# Side-chain swaps in a nanobody directed at Mucispirillum FeoA

The target was the ferrous iron transporter FeoA-like domain-containing protein from Mucispirillum.

Target sequence: MKLSDAVANNTYIISSLSCDNHSDTLRISALGFIPGSKIKLLQSSPYKICVIGSGKIAISDNMADMINVEK

Starting nanobody (numbered sequentially along the chain): QVQLQQSGGGLVQAGGSLRLSCAASGRTSSIHIVGWFRQAPGKEREFVGGIVLRDGETTYADSVRGRFTISRDDAKATVYLQMNSLKPEDTAVYYCATPRITRRGGTNIYTYIWGQGTQVTVSS

The two are predicted to dock like this:
Amino acid sequence: MKLSDAVANNTYIISSLSCDNHSDTLRISALGFIPGSKIKLLQSSPYKICVIGSGKIAISDNMADMINVEK
Amino acid sequence: QVQLQQSGGGLVQAGGSLRLSCAASGRTSSIHIVGWFRQAPGKEREFVGGIVLRDGETTYADSVRGRFTISRDDAKATVYLQMNSLKPEDTAVYYCATPRITRRGGTNIYTYIWGQGTQVTVSS
């Protein structure tokens, strides 16, 4: 499922990225969204906030649509 | 199939330099980008830098910008990470990876193919 559809207060594993090209994979990974890594979705509204390692990041719905996750 | 074989690494004093290698084998014509990542004990894997092979464009994480340089040797299908001015906080297992399309059609879906990892230890 896409991160944009994920339920808050759950931990997910990033399975893959839905991108237009290879360069987008580096850009998304540079923000911390790396296939195989765990993330926790703290909230989905009004903005998505994720915990990656010890850091938090707010992401747009467009970015969340590029990130595929599984539980 | 593509496989990534890493070499280099080791123990170095702070301020020192190391060069890591990432040699590709198999269907190397399918490799468009190589990324470098690292993982310190107890932490998630983090991005270090990457190179787009078509034009040589490089990108670096802020923590390594100006100290690390990515280069390639196309004849050897090898990408390098030159690490200068090393700090103890650079201590990690370093991985190279390349994106791979796992689906085609209306949606491009990417995963990574990973190298085996190379330990870098920087002593103070």

All structures and changes in binding described here were computed, not measured.

## 1. G35K, T111F

Swapping G35K in CDR1 and T111F in CDR3 made predicted binding far weaker. G35 had made no lasting contact, while T111 had rested against target S16. Both replacements added bulk, and lysine added charge, but without a reliable pose neither could be singled out.

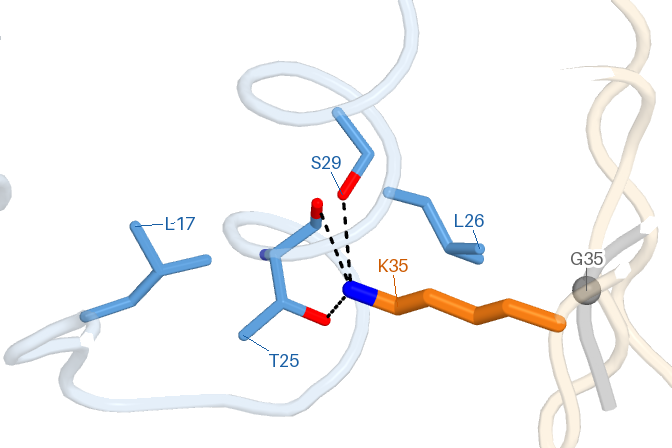
G35K near target L17, T25, L26 and S29, with the old side chain gray, the new one orange and target residues blue. Only one of the repeated predictions is pictured each time, with dashes for its possible hydrogen bonds; the text counts only contacts that most of the models share.

## 2. V52I, Y110F, Y112F

The variant with V52I, Y110F and Y112F came out far behind in the prediction and could not be placed confidently. V52 in CDR2 had only grazed target S23. In CDR3, Y110 had lain against target C19, N21, H22 and T25, with a backbone hydrogen bond to L17. Y112 had touched target I34 and P35 and hydrogen-bonded to S29 and the T25 backbone. Phenylalanine kept both rings but removed their hydroxyls.

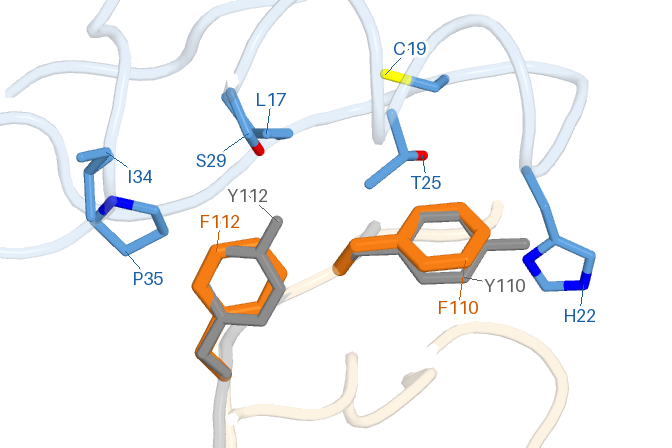
Y110F and Y112F with target L17, H22, T25, S29 and P35.

## 3. P99Y, Y110L, Y112R

Together, P99Y, Y110L and Y112R were far inferior by the score. They put a large ring where proline had met target H22 and removed both CDR3 tyrosine rings at the interface. No dependable pose remained to show which change mattered.

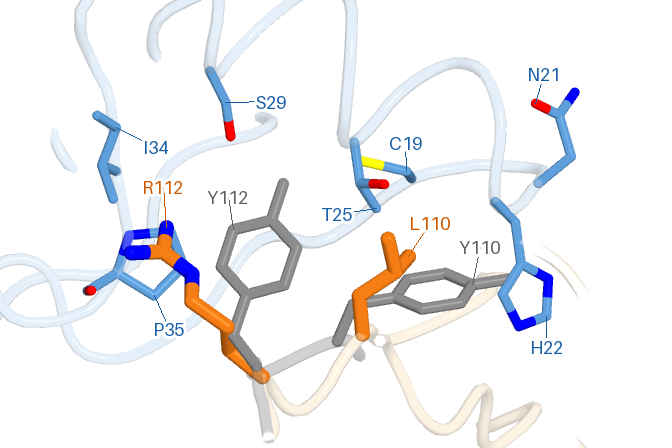
Y110L and Y112R laid onto the earlier pose, near target H22, T25, S29 and P35.

## 4. I109L, Y110I

With I109L and Y110I, the nanobody was predicted to bind much more weakly, in no well-defined position. I109 had merely brushed target S16, L17, S18 and N68. The likelier cost was at binder position 110, where a branched side chain may have covered target C19 to T25 less well than a flat ring.

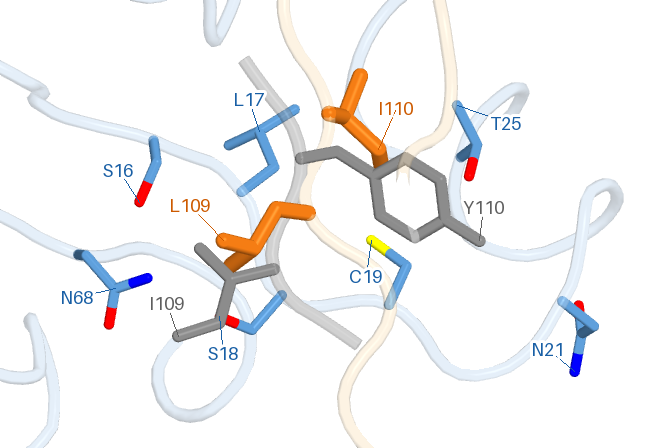
Y110I and I109L with target S16, L17, S18, C19 and T25.

## 5. N108F, Y110F, Y112I

Predicted binding fell steeply with N108F, Y110F and Y112I, and the pose was uncertain. N108 had hydrogen-bonded to the backbone of target C19 and D20, a polar setting perhaps ill suited to phenylalanine. Isoleucine also lacked the ring and hydroxyl of Y112. The starting design remained the incumbent.

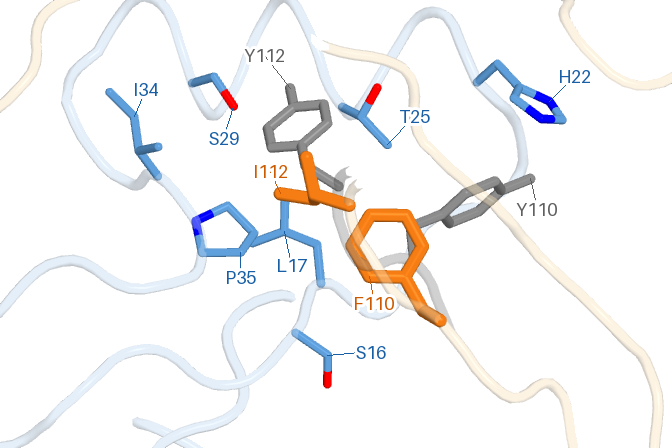
Y110F and Y112I laid onto the earlier pose, near target L17, H22, T25, S29 and P35.

## 6. R54K, P99D, Y112F

The combination R54K, P99D and Y112F was superior by the score and became the incumbent. Binder position 54 stayed clear of the target, and D99 lost proline's contact with target H22. F112 kept target P35 but gave up I34 and the hydrogen bonds to T25 and S29.

Elsewhere, binder V52 settled against target S23, E57 formed a salt bridge with target R27, and Y110 hydrogen-bonded to target H22. The gain may therefore have reflected a shift in fit, although no single swap could be credited.

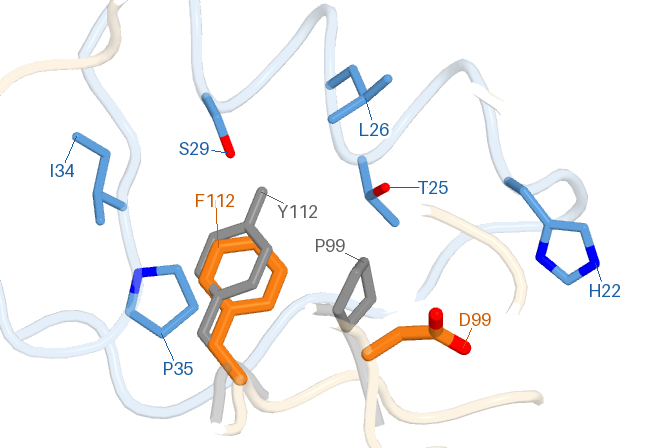
Y112F and P99D with target H22, T25, S29, I34 and P35.

## 7. H32S, G50F, I101H

Introducing H32S, G50F and I101H left the design far behind the incumbent in the prediction, with no credible pose. Binder H32 had rested on target H22, and I101 had touched it lightly. Serine offered less surface there, while a ring replacing G50 may have crowded target L26.

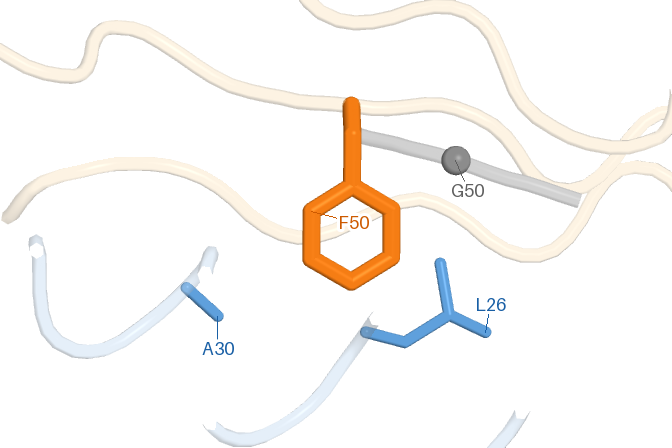
G50F with target L26 and A30.

## 8. I33R, Y110F

The pair I33R and Y110F gave much weaker predicted binding and an unresolved pose. I33 in CDR1 had contacted target H22 and L26, where a long, charged arginine plausibly fitted badly. F110 also lacked the hydroxyl available for bonding to target H22, and the two effects could not be separated.

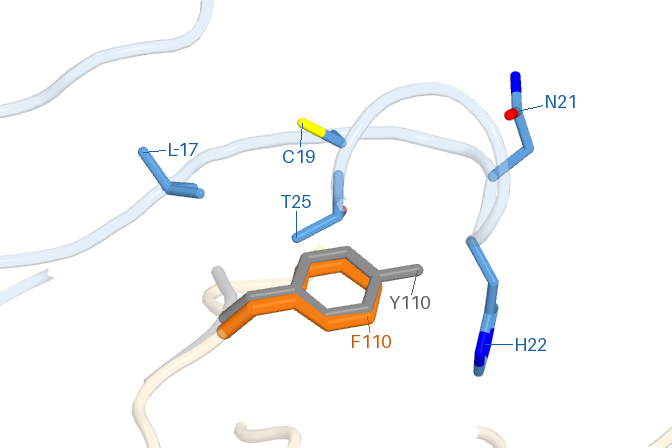
Y110F with target L17, C19, N21, H22 and T25.

## 9. T59I, F112Q

T59I with F112Q was greatly inferior by the score and yielded no trustworthy placement. T59 in CDR2 had been marginal to target A30, whereas F112 had lain against target P35. Aromatic rings pair well with proline, so flexible, polar glutamine may have been a poor substitute.

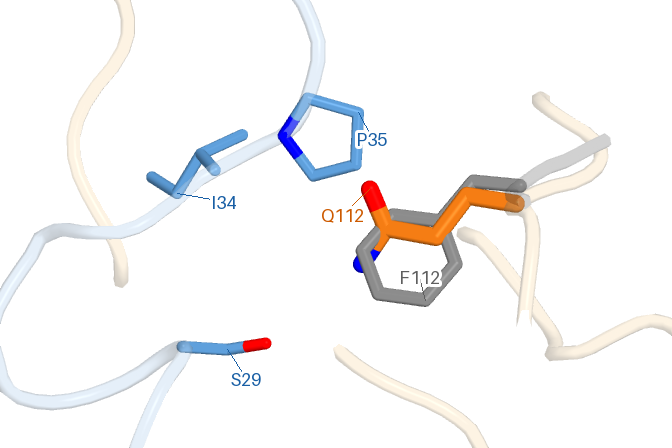
F112Q with target S29, I34 and P35.

## 10. H32S, I33F, N108F

A design carrying H32S, I33F and N108F was predicted to bind far more weakly. It reshaped both CDR1 side chains that met target H22 and enlarged the residue whose backbone paired with target C19. The pose was too uncertain to locate the problem.

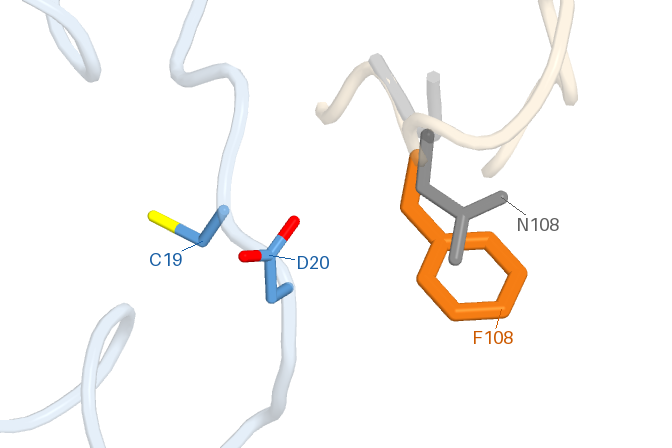
N108F with target C19 and D20.

## 11. G50V, I109F, F112L

The swaps G50V, I109F and F112L came out well behind in the prediction, without a settled pose. They added volume beside target L26 and S18 and removed the ring from target P35. All were nonpolar, which suggested that hydrophobicity alone was insufficient.

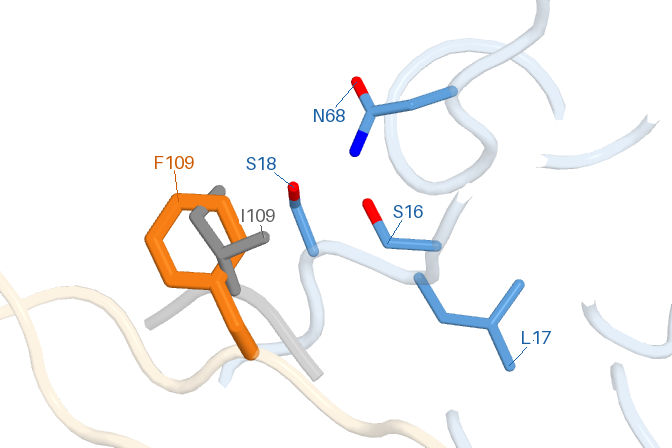
I109F with target S16, L17, S18 and N68.

## 12. E57L, N108L, Y110G

Predicted binding was far weaker after E57L, N108L and Y110G, and no reliable complex emerged. L57 could not form the salt bridge with target R27, and L108 put a nonpolar group beside target C19. G110 removed the whole side chain that had covered target L17, C19, H22 and T25, probably a substantial loss.

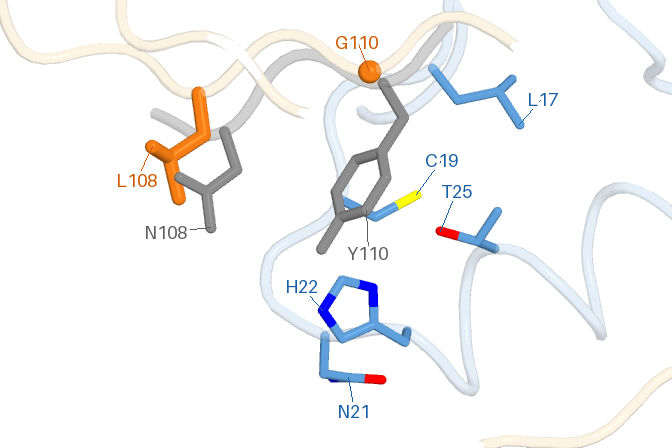
Y110G and N108L with target L17, C19, H22 and T25.

## 13. I51V, E57D

Shortening two CDR2 side chains, through I51V and E57D, gave stronger predicted binding and a new incumbent. V51 skimmed target L26 as isoleucine had, and D57 lost the salt bridge to target R27. The contacts did not explain the gain, but they indicated that the bridge was dispensable.

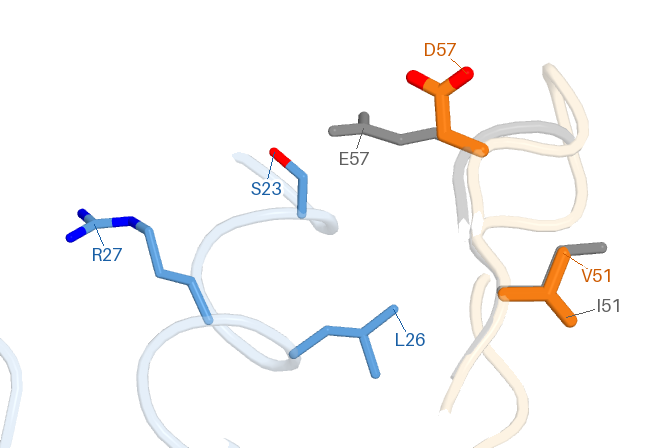
E57D and I51V with target S23, L26 and R27.

## 14. V51P, N108H, T111S

V51P, N108H and T111S together were far inferior by the score and left the pose in doubt. Proline may have distorted the binder backbone near target L26. Histidine added a ring at the backbone pairing with target C19, and serine removed a methyl group beside target S16.

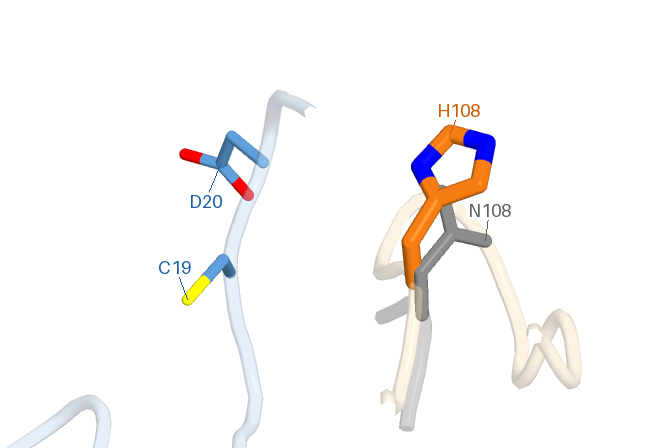
N108H with target C19 and D20.

## 15. I33T, V51I, Y110F

With I33T, the reversion V51I and Y110F, the nanobody was predicted to bind more tightly, and it became the incumbent. Smaller T33 retained target H22 and L26, while I51 remained peripheral. F110 lost the hydrogen bond to target H22 but kept the backbone bond to L17 and extended its packing to D20 and N21. Binder N108 regained its bond to the target D20 backbone.

The ring thus appeared to matter more than its hydroxyl. Y110F had also been present in steps 2, 5 and 8, so those losses probably depended on the accompanying swaps or the surrounding sequence.

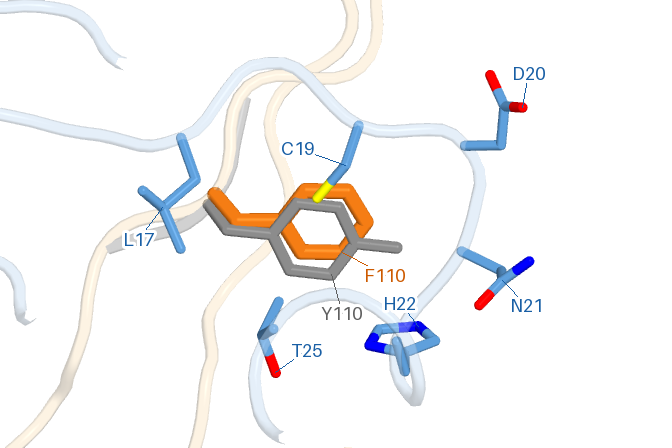
Y110F with target L17, C19, D20, N21, H22 and T25.

## 16. T33I, I109V, F110Y

Restoring two earlier residues with T33I and F110Y, alongside I109V, weakened predicted binding. Contacts at binder positions 33 and 109 were unchanged, and T111 gained target S16. Y110 recovered its hydrogen bond to target H22 but lost D20 and N21.

Binder D99, which in the incumbent hydrogen-bonded to target H22 and T25, lost both bonds and its packing on H22. The tyrosine hydroxyl may have competed with aspartate for that histidine, although the swap was not isolated.

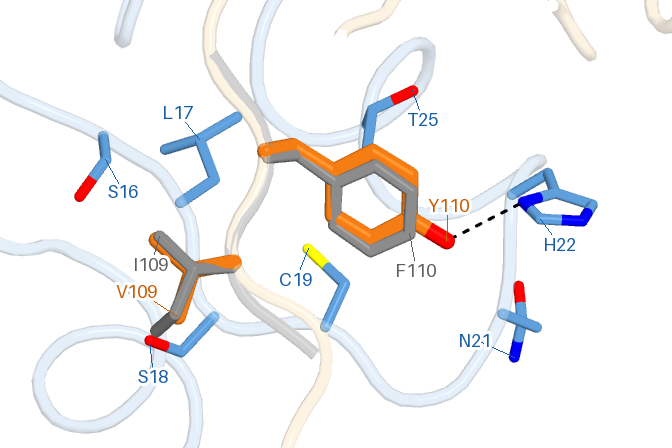
F110Y and I109V with target S16, L17, C19, N21, H22 and T25.

## 17. N108R, F112Y

The variant with N108R and F112Y came out far behind in the prediction. R108 kept a hydrogen bond to the target D20 backbone but lost the backbone pairing with C19. Y112 kept target P35 and again hydrogen-bonded to S29 and the T25 backbone, and T111 gained target S16.

However, binder D99 lost target T25, and framework E44 no longer packed against target G53. The added hydrogen bonds apparently did not offset these losses, and either swap could have been responsible.

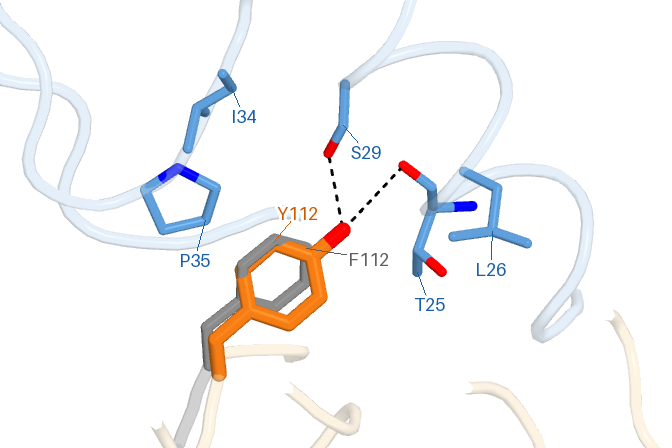
F112Y with target T25, L26, S29, I34 and P35.

## Final design and target preferences

The design from step 15 was the best overall, with a confidently modelled interface and far stronger predicted binding than the start. It carried I33T, R54K, E57D, P99D, Y110F and Y112F.

Final sequence: QVQLQQSGGGLVQAGGSLRLSCAASGRTSSIHTVGWFRQAPGKEREFVGGIVLKDGDTTYADSVRGRFTISRDDAKATVYLQMNSLKPEDTAVYYCATDRITRRGGTNIFTFIWGQGTQVTVSS

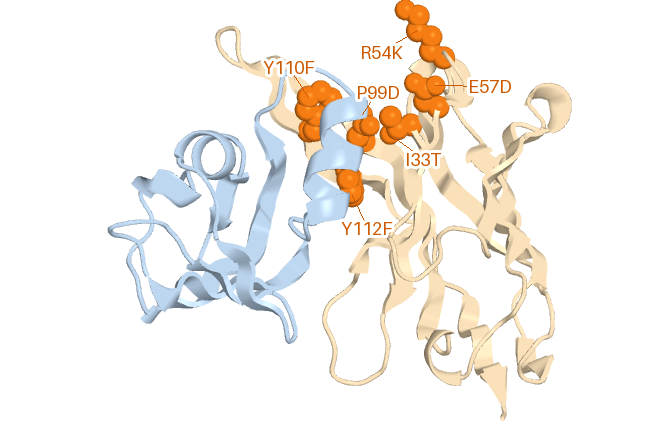
The final complex, with the target pale blue, the binder pale orange and side chains that differ from the start as orange spheres.

The predictions favored a binder that surrounded target H22 with H32, T33, D99, I101 and F110, with compact T33 also reaching target L26 and acidic D99 hydrogen-bonding to H22 and T25. They favored phenylalanine at binder positions 110 and 112, covering target C19 to H22, T25 and P35. Backbone bonds from N108 and F110 held target C19 and L17. Framework aromatics F37, F47 and W114 covered target S29, A30 and I34, while E44 met the target K38 backbone and G53.

The predictions disfavored variants that removed the ring at binder position 110 or 112, replaced N108 or H32, enlarged G35 or G50, or put a bulky residue at 33. Because every step combined swaps, these preferences remained inferences. Overall, close aromatic packing and intact backbone pairing appeared more valuable than tyrosine hydroxyls or a salt bridge to target R27.